Q: What is the target, and where does the binder sit?

A: It is a DUF5655 domain-containing protein from Romboutsia. The site spans several strands, nearby loops and a short helical stretch. All structures and outcomes here are computed predictions, not assay measurements.

Q: The target sequence is: MDSTAIYLKSKLNLNNFTLVKTTSNKFVAFKCLYKYTKCIYINIFDDYIEIKIDKVFDNKYFFNGIERLLISKKFFDNIDDSINYIQKNLAV

The starting minibinder, 66 residues long, is: ELEFVLDADPSTVLSLIKKSGGSAKLIRVFRFRFDDDDDDDDDEDFVAFIVRVGGKEVAIVARVRN

Computed backbone of the complex, before any changes:
Amino acid sequence: MDSTAIYLKSKLNLNNFTLVKTTSNKFVAFKCLYKYTKCIYINIFDDYIEIKIDKVFDNKYFFNGIERLLISKKFFDNIDDSINYIQKNLAV
Amino acid sequence: ELEFVLDADPSTVLSLIKKSGGSAKLIRVFRFRFDDDDDDDDDEDFVAFIVRVGGKEVAIVARVRN
């Protein structure tokens, strides 16, 4: 059981978002909207946290590449600040 | 709820959804990429399948294997 994943789930308002653990220190929260999916990429390192946010377009099923638009990339020195940033960027 | 990546490639997951005979209905498919700060050979791609089962929507995530 990953204590970080439990903490993220408990602190994030995941209304209509899905939280996925991809590796021990990497998580994705995504929300399917009308024409695109908003993805929030959470990369947790020992001394900093990287948050990326993009839009992934859903008009294709499988393709060799990814159709997406990067919106932001930001770094934090603690998880609580990153959580606040994620909350600001959730379309509640 | 917390989801985990299945140990199966996306084509296997799609085949299982099709074999369900309508019990699991595919609603949406999208591919997302976890970019590392390193070069492209560290990138990880995933395919998410949004499936309706018994009136509930669930996400099945599979890693794209290279």

If R28I/V29Y/F30H were made, would binding suffer?

A: Yes, predicted binding suffers greatly. On binder strand 2, R28 forms a salt bridge with target D58, V29 grazes target K60, and F30 rests against target F30, C32, T37 and V56. The variant has no reliable pose. Losing the charge and putting a more polar ring on a largely hydrophobic patch may both hurt.

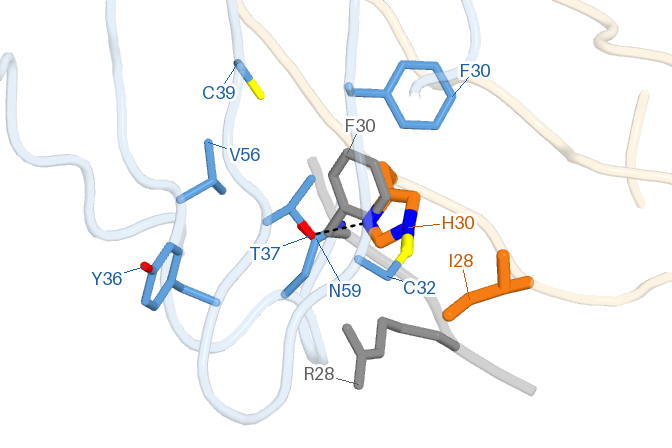
F30H and R28I near target F30, C32 and V56, with old side chains gray, new ones orange and target residues blue. Dashes in these pictures mark polar contacts in a single prediction; the discussion ignores those that don't recur across predictions.

Q: In what direction, if any, would E3V move binding?

A: Upward, in the prediction, so it is carried forward. This strand 1 position keeps its backbone hydrogen bonds to target L19 and K21, and valine adds packing against target T18. Valine favors strands, so it may also steady that backbone pairing.

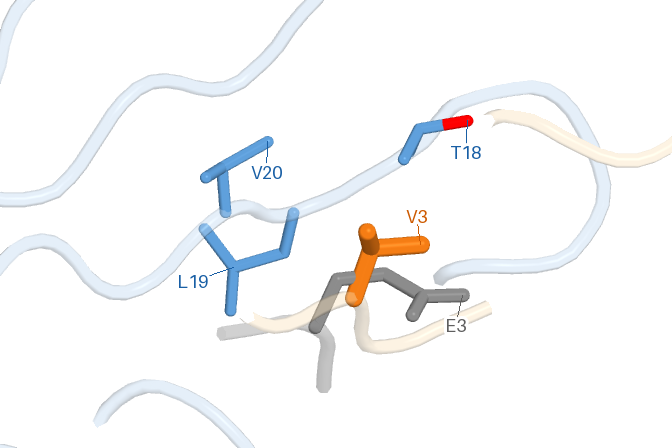
E3V beside target T18, L19 and V20.

Q: Would swapping the best design so far for the S11K/V29A/E44M variant improve it?

A: Yes, a predicted improvement, and all three stay. In the binder helix, K11 reaches target F63, where serine had no lasting contact. Binder position 29 trades a backbone hydrogen bond with target N59 for packing against target F62. On strand 3, binder E44 only brushed target T23, while M44 lies against target T23 and K26. The added packing probably helps, though no substitution can be credited alone.

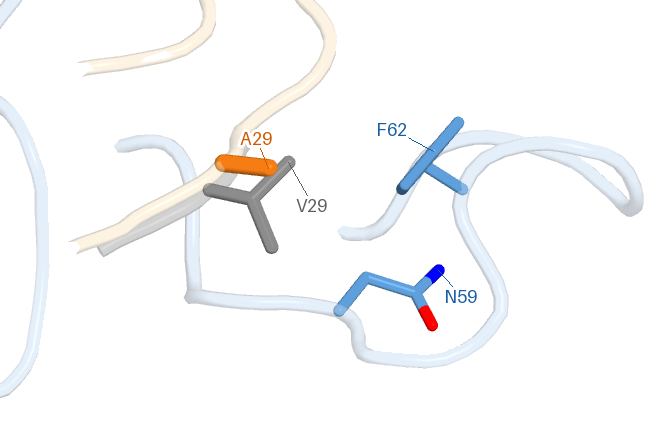
V29A beside target N59 and F62.

Q: How does predicted affinity change with K11I/R28I/F49M?

A: It falls sharply. Binder positions 11 and 49 let go of target F63 and F62, respectively. Binder I28 still touches target C32, but cannot replace arginine's salt bridge to target D58 or its hydrogen bond to the target L33 backbone. Any of these losses could contribute.

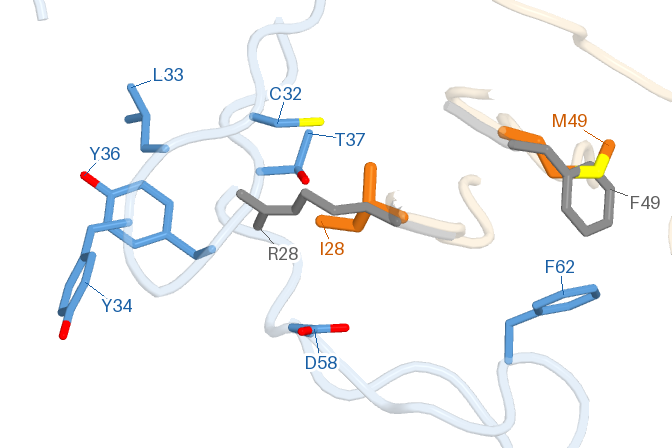
R28I and F49M with target C32, L33, D58 and F62.

Q: Is M44D/A59V beneficial, detrimental or neutral?

A: Neutral, by prediction, so it is not adopted. Binder D44 exchanges methionine's packing for a salt bridge with target K26. On strand 4, binder V59 meets target F30 more fully than alanine did, while binder F30 loses target V56. These changes may cancel, or each may matter little.

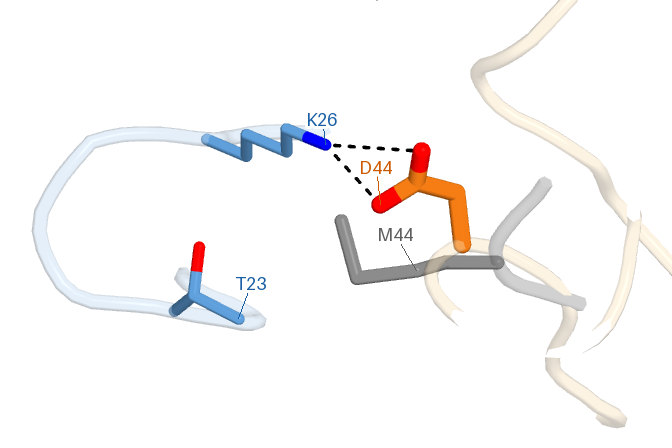
M44D beside target T23 and K26.

Q: How would D36M/A59M change the interaction?

A: It is predicted to weaken it greatly. In the binder's acidic loop, M36 touches target K26 without aspartate's salt bridge. Binder M59 reaches target T18 and F30, but binder F30 loses target C32 and binder M44 loses target T23. The extra bulk may disturb existing packing, although its effect cannot be separated from the lost charge.

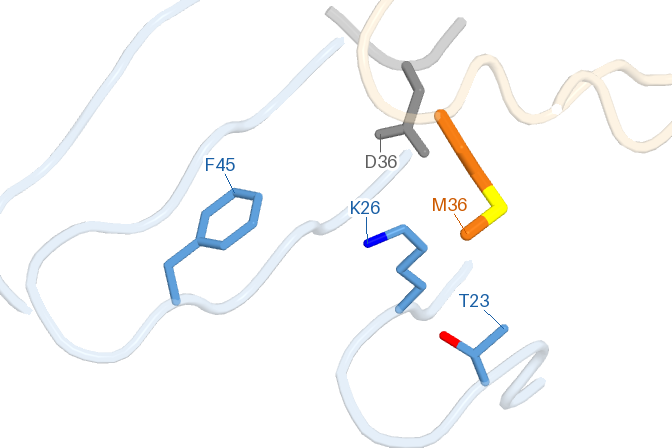
D36M near target T23, K26 and F45.

Q: If D37E were made, would binding suffer?

A: No, it is expected to hold steady, and the design keeps D37. The longer loop side chain loses the salt bridge to target K73 and remains near the like-charged target E50. Binder D36 also loses its bridge to target K26, suggesting that neither pairing is essential.

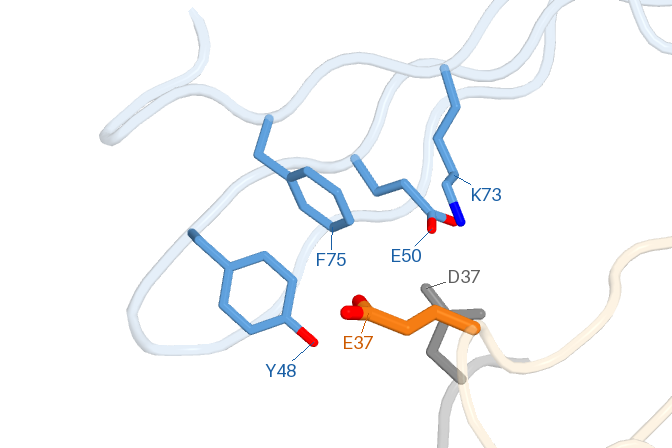
D37E near target E50 and K73.

Q: Which way, if any, would L14Y/E57R move binding?

A: Predicted binding moves upward, making this the best design so far. In the binder helix, Y14 meets target F63 as leucine did, perhaps with a better fit between two aromatic rings. Binder position 57, on strand 4, has no stable contact before or after. The acidic loop gains a salt bridge from binder D37 to target K52 but loses two other polar contacts, so the source of the gain is uncertain.

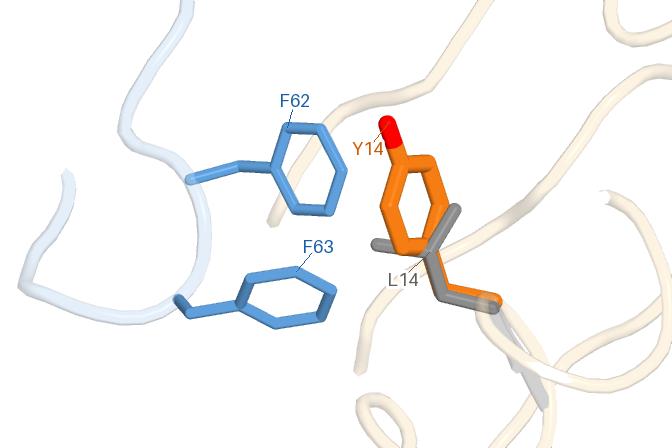
L14Y beside target F62 and F63.

Q: Would moving to the K11E/K18L variant be an improvement?

A: No, it is a lateral change in the prediction and is left behind. Binder E11 leans on target F63 just as lysine did, and binder position 18, also helical, makes no lasting contact either way. The carbon stem at position 11 may matter more than its charge.

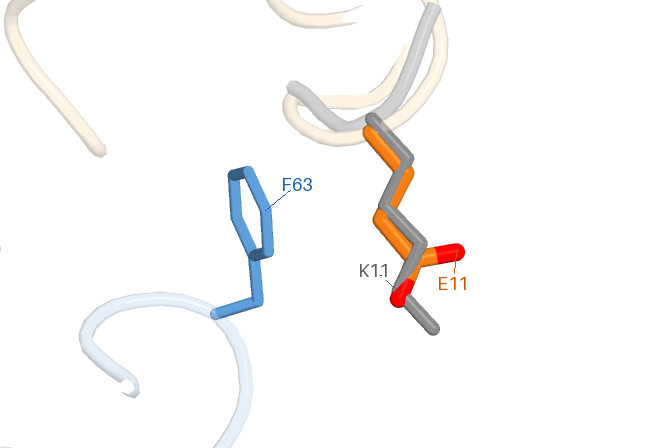
K11E beside target F63.

Q: Describe the change in predicted affinity from P10I/R31L/F34D.

A: It falls steeply, and the binder can no longer be placed with confidence. Binder P10 touched target F63, binder R31 hydrogen-bonded to the target backbone at F62 and F63, and binder F34 sat among target T22, K26, F27, Y41 and N43. Leucine's side chain cannot donate those bonds, and aspartate is a small, charged replacement for a ring, so both are plausible causes.

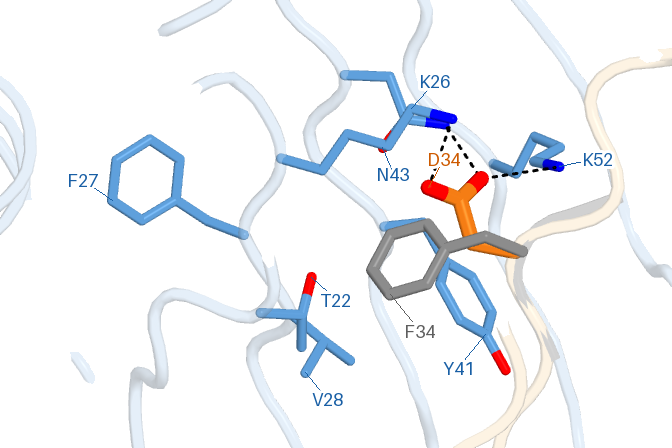
F34D among target T22, K26, F27, Y41 and N43.

Q: Choose one label for R33P: beneficial, detrimental or neutral.

A: Strongly detrimental, as modelled. On binder strand 2, proline still touches target I66 and R68 and adds target Y41, but the backbone hydrogen bond to target R68 disappears. Neighboring binder F34 loses target T22 and F27. Proline lacks an amide hydrogen and constrains the backbone, so it probably distorts the strand, outweighing any relief of repulsion between the two arginines.

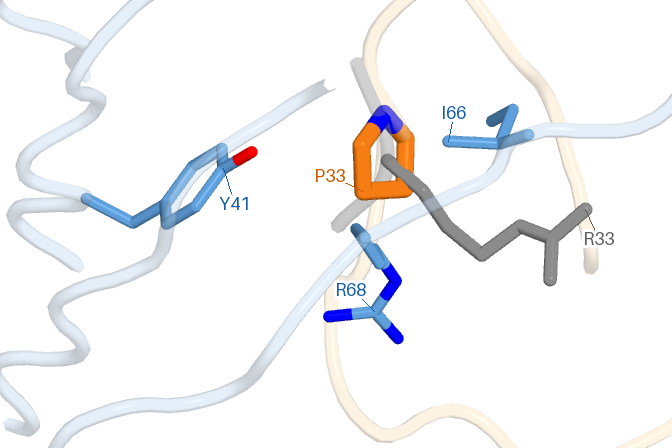
R33P beside target Y41, I66 and R68.

Q: How would K25E/R28G/M44D change the interaction?

A: It would weaken it considerably, the prediction says. Binder position 25 has no stable contact either way, and binder D44 again trades packing for a bridge to target K26. Binder G28 gives up everything arginine held on the target: C32, the backbone of L33 and Y36, and the D58 salt bridge. Since M44D was tolerated alongside A59V, R28G is the likeliest cause, though it is not isolated.

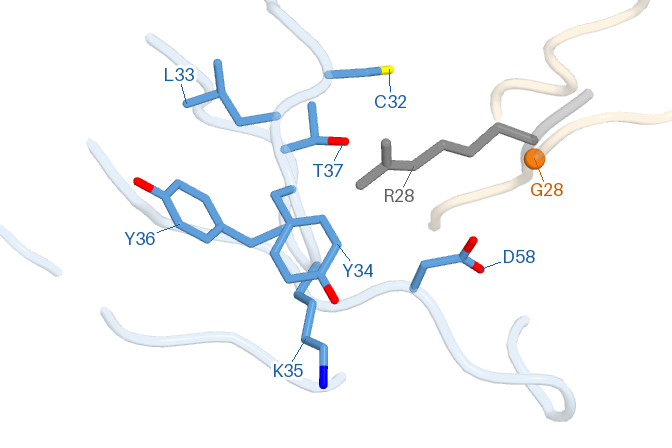
R28G near target C32, L33, Y36 and D58.

Q: Would binding suffer with V3E/P10A/A29V?

A: Yes, predicted binding suffers. Binder E3 keeps target V20 and gains target T18 and a salt bridge to target K9, while binder V29 still meets target F62. However, target F63 loses its packing with binder positions 10 and 49 and its hydrogen bond from binder R31. A looser fit there may outweigh the new charge pair.

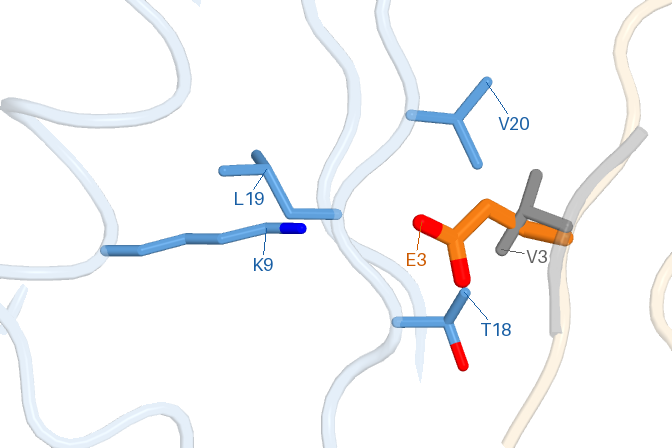
V3E near target K9, T18 and V20.

Q: In what direction, if any, would R31M/M44E move binding?

A: Far downward, by prediction. Binder M31 stays against target G65 and I66 but loses arginine's hydrogen bonds to the target backbone at F62 and F63, and binder Y14 comes off target F63. Binder E44 replaces packing with a bridge to target K26. An acid was tolerated there in M44D/A59V, which points toward R31M without proving it.

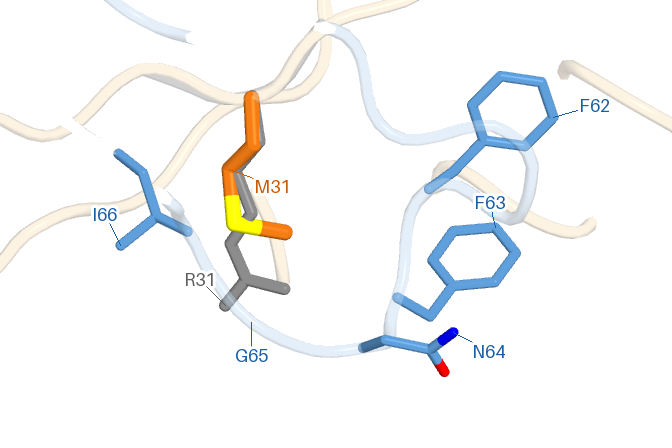
R31M beside target F62, F63, G65 and I66.

Q: Would the V5M/F34W variant improve on the best design so far?

A: No, it is a large predicted setback. On strand 1, binder M5 reaches target L19, where valine only skimmed target V20 and K21. Binder W34 gains target L19, K21 and V28 but leaves target T22 and N43. Binder F30, R31 and F32 each lose packing too, suggesting that the bigger ring, perhaps with M5, shifts strand 2.

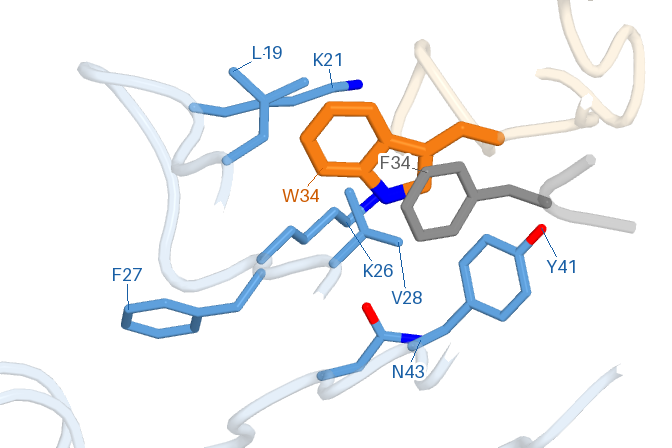
F34W among target L19, K21, K26, F27, V28 and Y41.

Q: What happens to predicted affinity with F30L/F49V?

A: It drops a long way, leaving no trustworthy pose. Binder F30 covered target F30, C32, T37 and V56, while binder F49, on strand 3, lay against target F62 and F63. Both replacements are hydrophobic but smaller, so ring size or shape probably matters at one or both positions.

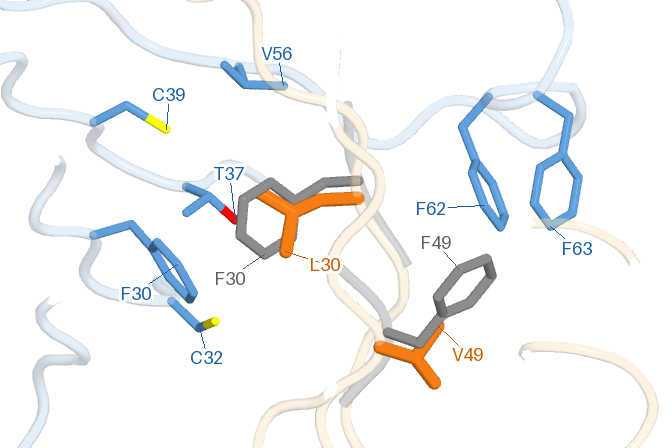
F30L and F49V with target F30, C32, V56, F62 and F63.

Q: Which label fits Y14S/M44R/I50R: beneficial, detrimental or neutral?

A: Detrimental, by a wide predicted margin. Binder Y14 rested on target F63, binder M44 on target T23 and K26, and binder I50 on target F30. The new pose is too uncertain to read. Serine removes a ring, while the arginines could put positive charge beside a lysine and on a hydrophobic patch.

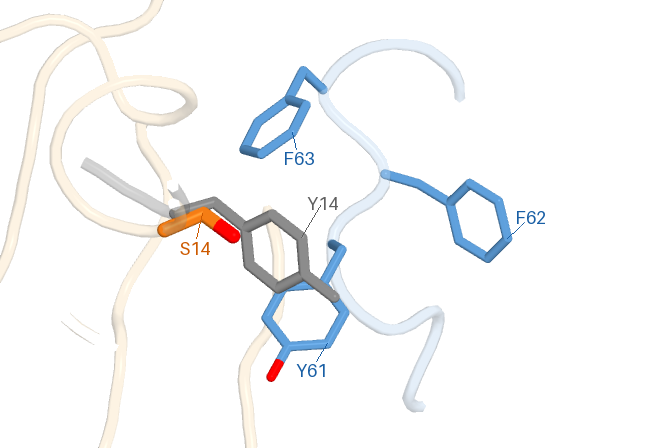
Y14S near target Y61, F62 and F63.

Q: Which design is best overall?

A: The one carrying E3V/S11K/L14Y/V29A/E44M/E57R, predicted to bind far better than the start, with a confidently modelled interface. Its sequence is: ELVFVLDADPKTVYSLIKKSGGSAKLIRAFRFRFDDDDDDDDDMDFVAFIVRVGGKRVAIVARVRN

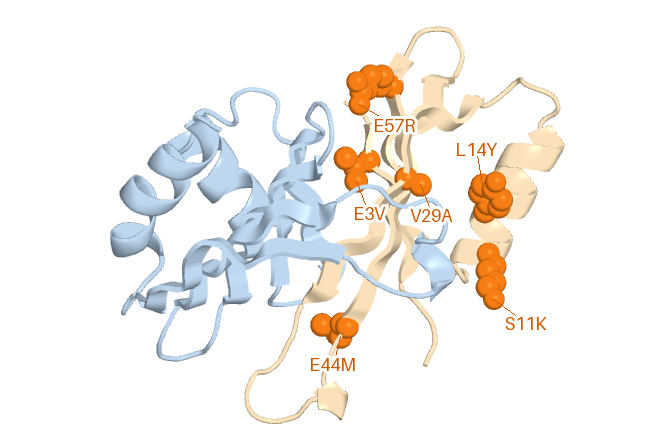
The final complex, with the target pale blue, the binder pale orange and side chains that differ from the start as orange spheres.

Q: What does this target want from a binder?

A: The predictions favor an intact binder strand 2. Its R28 pairs with target D58, its R31 bonds to the target backbone at F62 and F63, and its F30, F32 and F34 cover the target's strands. They also favor valine at binder position 3, and packing around target F62 and F63 from binder P10, Y14, A29 and F49, though those positions were only changed in combination.

Binder positions 11, 37 and 44 appear to allow some variation. The predictions argue against proline at binder position 33, and against variants that remove R28 or R31, resize F30 or F34, or put charge on hydrophobic patches. An added contact seems to be worth little if it displaces these anchors.